Q: The target is cellular retinoic acid-binding protein 1, which carries retinoic acid inside cells.

Its sequence is: MVEQDNMDAYLAALDINFALRKIVCLLKPTKEITHDPATGTMKIKTITTFKNFFMDFVIGKEFTEDLGPVDGRTCQTTVSWEGDKLLCVQRGEKQGRGWTHWLEGNKLHLELRVEDVVAKQVFQKE

The starting minibinder, 63 residues long, is: PDEADLRFVRFLNGENAHLPIPRARYSRGEPSEADRREIERLLREEGDTLDQFLQRMAPIIRQ

Computed backbone of the complex, before any changes:
Amino acid sequence: MVEQDNMDAYLAALDINFALRKIVCLLKPTKEITHDPATGTMKIKTITTFKNFFMDFVIGKEFTEDLGPVDGRTCQTTVSWEGDKLLCVQRGEKQGRGWTHWLEGNKLHLELRVEDVVAKQVFQKE
Amino acid sequence: PDEADLRFVRFLNGENAHLPIPRARYSRGEPSEADRREIERLLREEGDTLDQFLQRMAPIIRQ
């Protein structure tokens, strides 16, 4: 991860305490993205020093996302294309919750949203 | 898939467009030793184990 902005405020809006927010902001994850256009399957592998994490979904297909460990909430989540961007909407108690991934040059951008808070992360292509 | 989808896939794959399941990798760097010590300090102050932290925060970390 090359650049990060406003991530602490995003986490605070999700009622995450200071110590945990600081730890998350210190992580420097690597994203490994796999896309199978024949099935619409997308896999995002998040690699950290401590552990690897996985997110699998089919573009356009709603799924239940368990965010209970984070903020005690569940969401009905859909990831779809909006132009050349991968748009995620996490429908639930918090309004405006979601994220968007898109590409510019050799960089992967991530915008994280909840209510009126917007955070950004930028990753460099390896 | 529409043209936008194909553009995203082509960028993700770069030279690997021919592989059966295309993938791309984005990042550089790891937490410094100072950052790792700060993480350990914060976990201790919070009373969390590293495993408890990773389990609780996985949904945010993997976005």
């Amino acid at each position: 991860m090359v650049e990060q902005d406003n991530m602490d405020a995003y986490l605070a809006a999700l009622d995450i305490n200071f110590a945990l927010r600081k730890i998350v902001c210190l992580l420097k994850p690597t994203k490994e993205i796999t896309h199978d256009p024949a099935t619409g399957t997308m896999k995002i592998k998040t690699i950290t020093t401590f552990k690897n994490f996985f997110m699998d979904f089919v573009i356009g297909k709603e799924f239940t996302e368990d965010l209970g460990p984070v903020d005690g909430r569940t969401c009905q989540t859909t990831v779809s294309w909006e132009g050349d961007k991968l748009l995620c909407v996490q429908r639930g108690e918090k309004q405006g919750r979601g994220w968007t991934h898109w590409l510019e040059g050799n960089k992967l951008h991530l915008e994280l949203r909840v209510e009126d808070v917007v955070a950004k992360q930028v990753f460099q292509k390896e | 898939p529409d043209e936008a989808d194909l553009r995203f896939v082509r960028f993700l794959n770069g030279e690997n467009a021919h592989l059966p399941i295309p993938r791309a990798r984005y990042s550089r760097g790891e937490p410094s030793e100072a950052d790792r010590r700060e993480i350990e300090r914060l976990l201790r102050e919070e009373g969390d184990t590293l495993d408890q932290f990773l389990q609780r925060m996985a949904p945010i970390i993997r976005q």

What site does it occupy?

A: A broad one. The binder's first helix lies against the target's sheet, its short strand pairs with a target strand, and its second and third helices meet a largely hydrophobic surface. All structures and binding effects here are predictions, not measurements, and may be mistaken.

Q: With the start as the current lead, what does Ile39Phe + Glu46Arg do in the binder's second helix?

A: It ranks lower. Phe39 keeps the target's Ile23, Leu26 and Phe50 and adds Leu27. Arg46 still hydrogen-bonds to target Asn17 but leans on Leu20 instead of Ala19. Either the added bulk or the reversed charge could be responsible.

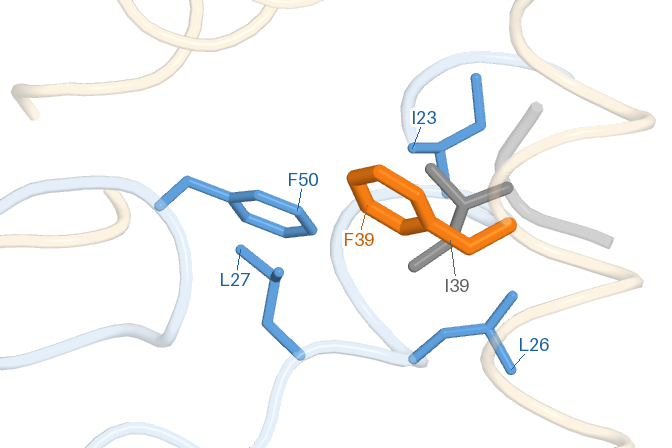
Ile39Phe is shown with the old side chain gray, the new one orange, and target Ile23, Leu26, Leu27 and Phe50 blue. Each close-up shows one of several predicted models, with close polar atoms joined by dashes; the discussion ignores those that don't recur across predictions.

Q: What about Asp5Thr + Phe8Tyr in the first helix?

A: The ranking is about the same, so the current lead stays. Position 5 trades a hydrogen bond to target Trp81 for contact with His35. Tyr8, still aromatic, remains against target Trp81 and meets Met42 and Leu86 in place of Leu103.

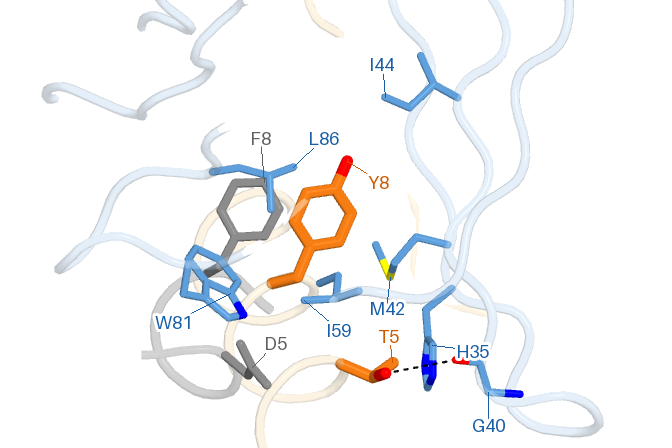
Phe8Tyr and Asp5Thr appear near target His35, Met42, Trp81 and Leu86, with the old binder overlaid on the new pose.

Q: And Leu50Pro + Ile61Ala in the third helix?

A: That comes out behind in the prediction. Ala61 still touches target Phe53 but loses Leu27 and a backbone hydrogen bond to Lys31. Pro50 retains target Phe50, though proline can strain a helix, so both mutations may contribute.

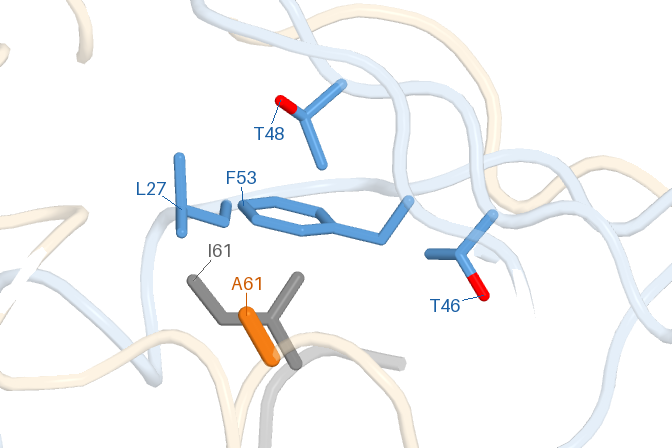
Ile61Ala is shown with target Leu27, Thr46, Thr48 and Phe53.

Q: How does Arg23Lys + Glu30Gln fare?

A: It ranks about level and is not kept. On the binder's strand, lysine preserves arginine's charge and its contacts with target Glu32 and Thr34. Loop position 30 only grazes target Lys28 and Thr49 either way.

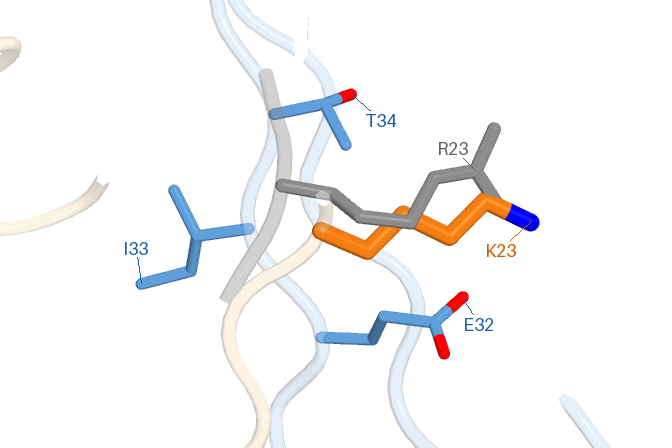
Arg23Lys is shown beside target Glu32, Ile33 and Thr34.

Q: What happens with Phe8Ile + Leu43Glu?

A: The calculation disfavors it, and the binder's placement is too uncertain to read new contacts. In the current lead, Phe8 rests against target Trp81 and Leu103, and Leu43 against target Ile23. Removing a ring or putting charge at these greasy spots could be costly.

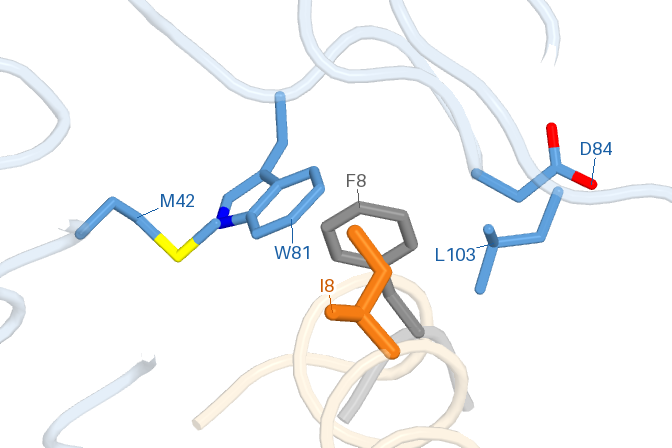
Phe8Ile is drawn with target Met42, Trp81, Asp84 and Leu103.

Q: What of Asp48Met + Gln55Asp, just before and within the third helix?

A: It ranks higher and becomes the current lead. Met48 settles against target Leu20, which aspartate only brushed. Position 55 exchanges a glancing contact with target Pro69 for a salt bridge to Lys51. Both suit their neighbors chemically, and neither can be credited alone.

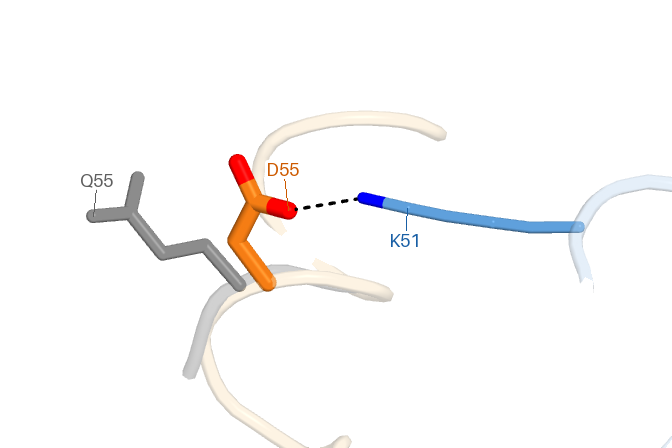
Gln55Asp is shown with target Lys51.

Q: How about Ile39Leu + Leu43Phe in the second helix?

A: This variant ranks far lower. Position 39 still meets target Ile23 and Leu26, and position 43 still meets target Ile23, so the contacts do not explain the drop. Side-chain shape may matter here as well as hydrophobicity.

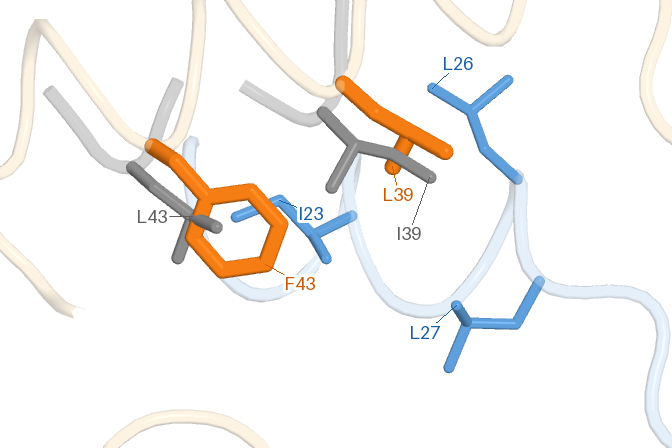
Ile39Leu and Leu43Phe appear with target Ile23, Leu26 and Leu27.

Q: And Arg23Leu + Met57Glu, in the strand and third helix?

A: The pair is expected to hurt. Met57 lies against target Ile16 and Val24, whereas glutamate hardly engages that patch, plausibly because a charge prefers water. Leu23 keeps target Glu32 but loses Thr34. Nearby, binder Ile61 loses its backbone hydrogen bond to target Lys31.

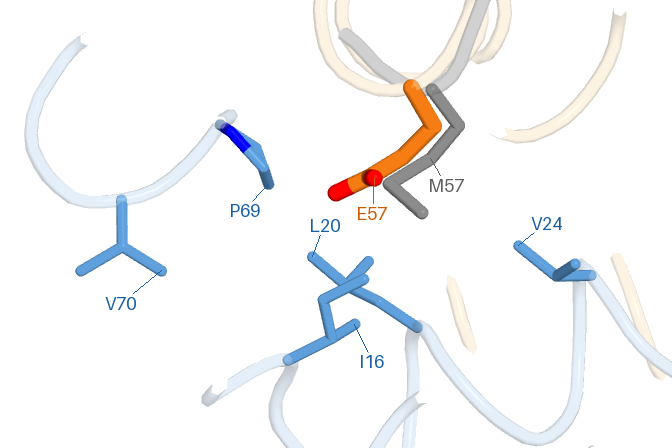
Met57Glu is shown with target Ile16, Leu20, Val24, Pro69 and Val70.

Q: What does Asp2Ser + Phe11Ala do near the binder's N-terminus?

A: It comes out far ahead in the prediction and is carried forward. Ser2 skims target Trp81, where aspartate had no stable partner. Ala11 keeps target Leu103 but no longer rests against Lys125. Binder Pro1 and Asp5 gain target Pro37, and Asp5 hydrogen-bonds to target His35. Perhaps the first helix seats better without the ring, though the two mutations are not separated.

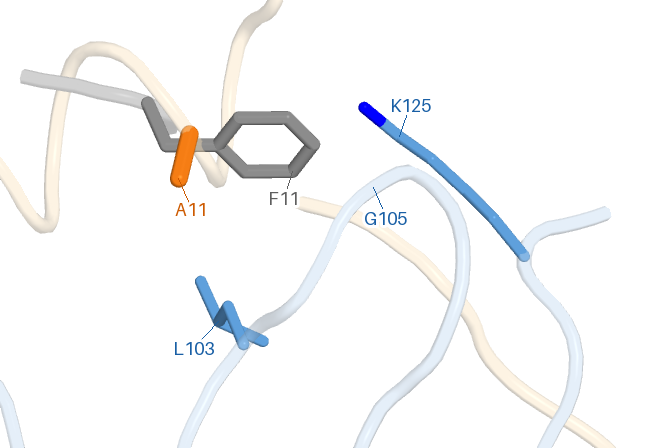
Phe11Ala is shown with target Leu103, Gly105 and Lys125.

Q: Where does Ala11Ser + Gln63Asn rank?

A: Lower than the current lead. Polar Ser11 lets go of target Leu103. At the binder's C-terminus, the shorter Asn63 gives up hydrogen bonds to target Tyr10 and Gln90 and makes one to Trp99. Either lost packing or reduced reach could account for it.

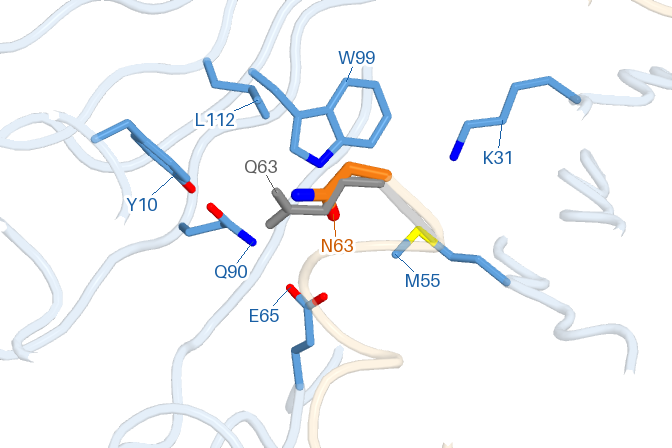
Gln63Asn appears among target Tyr10, Lys31, Gln90, Trp99 and Leu112.

Q: What about Ile21Leu + Ala24Tyr, around the binder's strand?

A: The calculation strongly disfavors it. Leu21 sits more firmly against target Thr34, and Tyr24 keeps the backbone pairing with target Ile33 while reaching Lys125. However, binder Phe8 loses target His35 and Leu86, suggesting that the large tyrosine may displace the first helix.

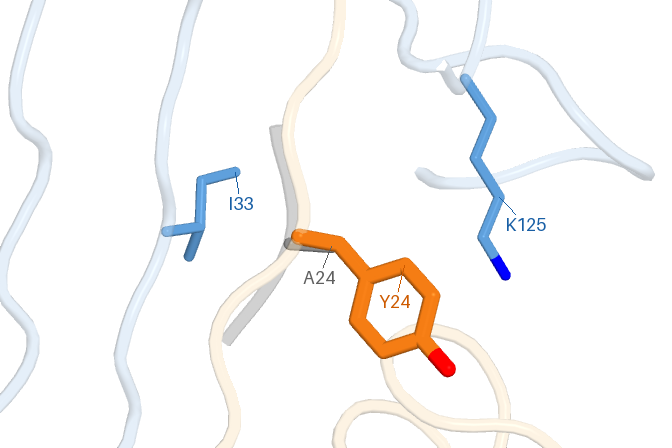
Ala24Tyr is shown with target Ile33 and Lys125.

Q: And Leu6Arg + Asp51Glu, in the first and third helices?

A: The prediction is essentially unchanged, and the current lead stands. Leu6 only brushes target Pro37, and Arg6 finds no lasting partner. Glu51 preserves aspartate's salt bridge to target Lys51, so either acid seems to serve.

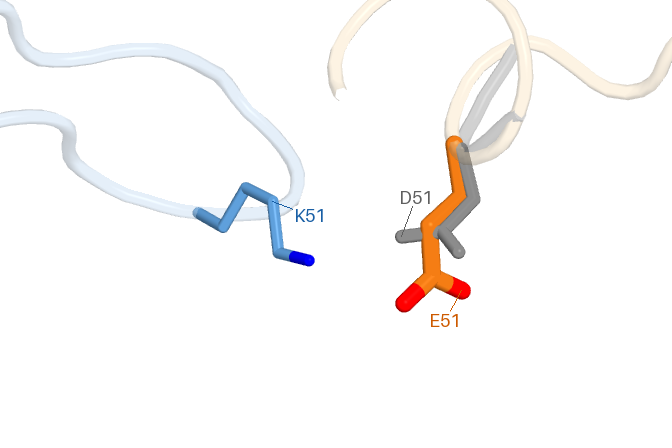
Asp51Glu is drawn beside target Lys51.

Q: How does Ala4Leu + Tyr26Glu compare?

A: It falls far behind in the prediction, and the binder shifts position. On the strand, Tyr26 pairs its backbone with target Lys31 and nestles among residues including Leu103, Leu108 and Phe123. Glu26 holds none of these, making the missing ring the likelier cause, although Leu4 also moves from target Trp81 to Asp84 and Leu103.

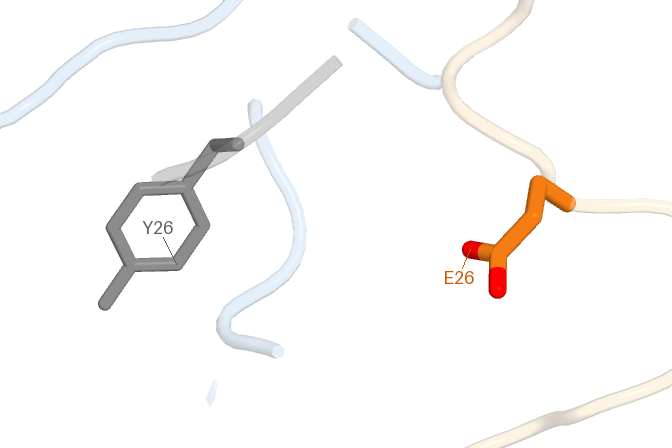
Tyr26Glu is shown with the old binder overlaid on the new pose and no target residue near enough to draw.

Q: What is the effect of Arg28Val + Leu54Phe?

A: It is expected to hurt a great deal. In the loop after the strand, Val28 keeps target Lys28 and Phe123 but cannot make arginine's hydrogen bonds to Gln4 and the Leu27 backbone. In the third helix, Phe54 adds target Leu27 and Phe50 and drops Thr48. Lost polar bonds or crowding by the ring may be to blame.

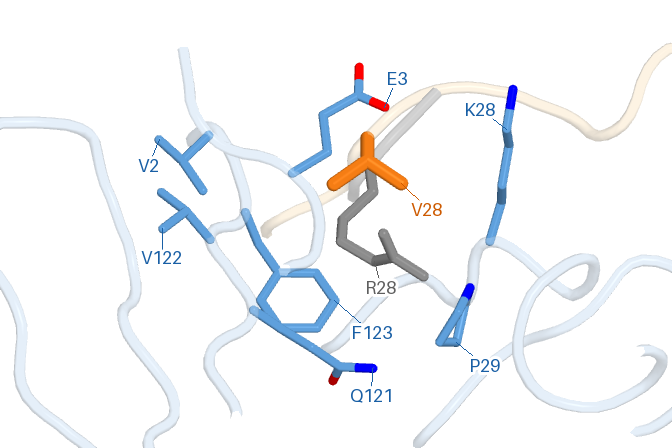
Arg28Val appears with target Lys28, Pro29, Gln121, Val122 and Phe123.

Q: What about Pro22Gly + Arg28Gln?

A: The calculation favors it, making it the current lead. Gly22 retains the backbone pairing with target His35. Gln28 replaces arginine's hydrogen bonds with ones to the backbone of target Glu3 and Val122, and its own backbone pairs with Pro29. Together with the valine variant, this suggests that position 28 benefits from hydrogen bonding without needing a charge, though neither variant isolates it.

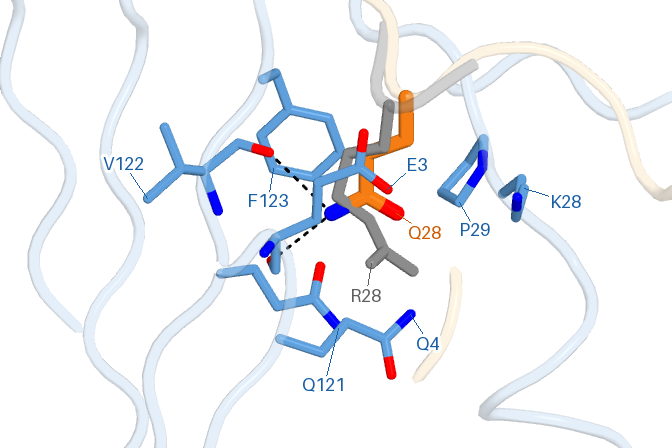
Arg28Gln appears with target Glu3, Lys28, Pro29, Val122 and Phe123.

Q: And Leu12Ser + Leu42Phe, in the first and second helices?

A: That ranks lower. Ser12 gives up leucine's contacts with target Ile33 and Leu103 and its backbone hydrogen bond to Lys125. Phe42 keeps target Ala19 and Ile23 and adds Phe18 and Lys22. The lost hydrophobic anchor at position 12 seems the likelier cost.

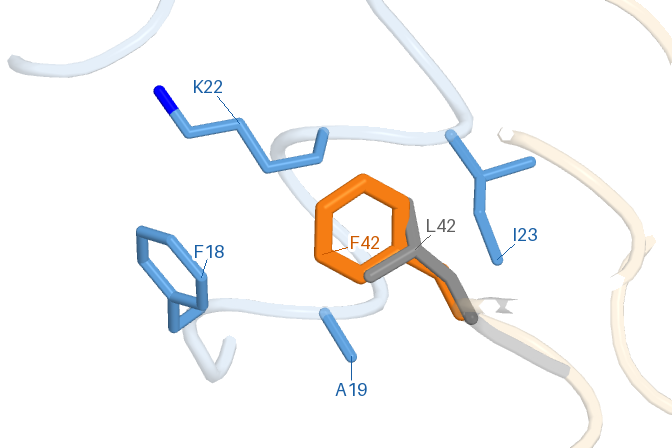
Leu42Phe is shown with target Phe18, Ala19, Lys22 and Ile23.

Q: How does Asp5Thr + Leu42Tyr do?

A: It comes out about even and is not adopted. Thr5 preserves aspartate's hydrogen bonds to target His35 and Trp81. Tyr42 reaches the same target residues as phenylalanine, so a ring seems tolerated there, which points further toward Ser12 in the previous variant.

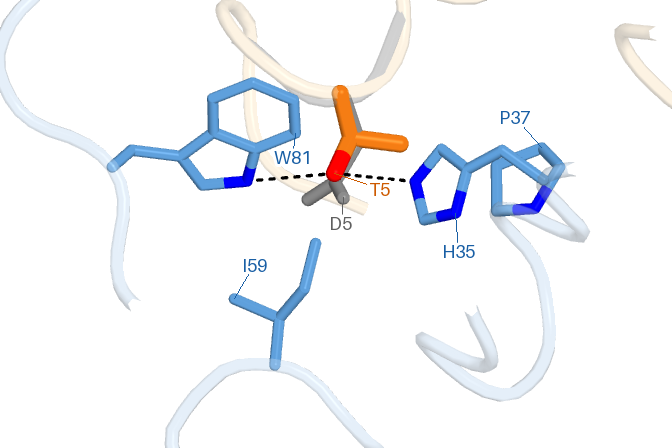
Asp5Thr is shown with target His35, Pro37, Ile59 and Trp81.

Q: What of Asp5Glu + Arg56Phe?

A: It roughly ties with the current lead, which stays. Glu5 hydrogen-bonds to target His35 but now merely touches Trp81. In the third helix, Phe56 keeps target Leu20 and swaps a hydrogen bond to the Pro69 backbone for nonpolar contact with Pro69 and Val70, possibly an even trade.

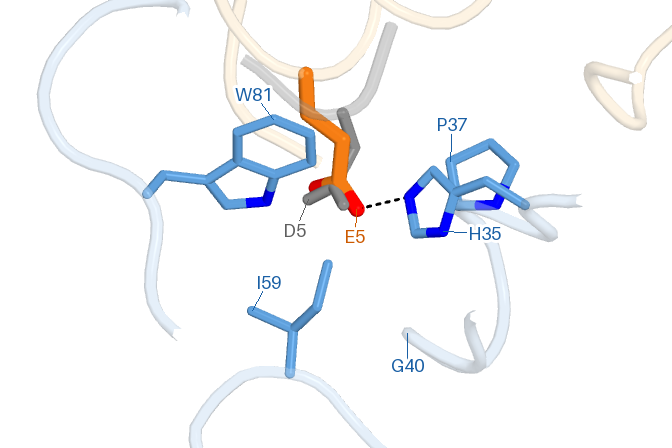
Asp5Glu is drawn with target His35, Pro37, Gly40, Ile59 and Trp81.

Q: And Asp5Ile + Ala58Met?

A: This one comes out behind in the prediction. Ile5 still touches target Trp81 but loses the hydrogen bonds to it and His35. Met58, like alanine, meets target Phe53. Since variants with threonine or glutamate at position 5 hold level, polarity there may matter, though methionine's bulk could also contribute.

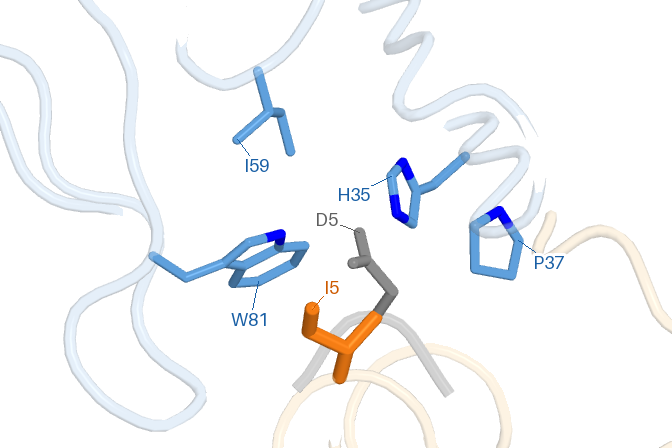
Asp5Ile appears with target His35, Pro37, Ile59 and Trp81.

Q: Which design ranks highest overall?

A: The one carrying Asp2Ser + Phe11Ala + Pro22Gly + Arg28Gln + Asp48Met + Gln55Asp. It ranks far above the start, and its interface is predicted with confidence.

Its sequence is: PSEADLRFVRALNGENAHLPIGRARYSQGEPSEADRREIERLLREEGMTLDQFLDRMAPIIRQ

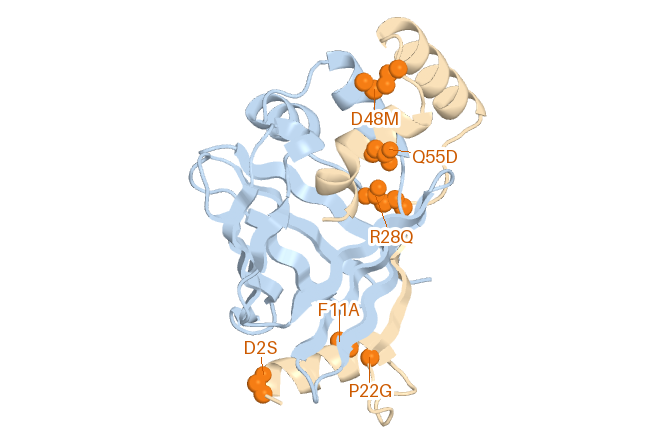
The final complex shows the target in pale blue and the binder in pale orange, with side chains that differ from the start as orange spheres.

Q: What does this target want from a binder?

A: The mutations come in pairs, so preferences at single positions are inferences. In the binder's first helix, the predictions favor a polar residue at 5 facing target His35 and Trp81, an aromatic at 8, and small Ala11 and hydrophobic Leu12 against target Leu103. Along the strand and the following loop, they favor intact backbone pairing, a small residue at 24, tyrosine at 26 and a hydrogen-bonding glutamine at 28.

Around the target's Leu20, Ile23, Val24 and Leu27, they favor the binder's nonpolar Ile39, Leu43, Met48, Met57 and Ile61. An acid at 55 pairs with target Lys51, and binder Gln63 reaches target Tyr10 and Gln90.

They disfavor charges at binder positions 26, 43 and 57, trimming Leu12 or Ile61, and adding rings at 24, 39, 43 or 54, even where the larger side chain touches more of the target.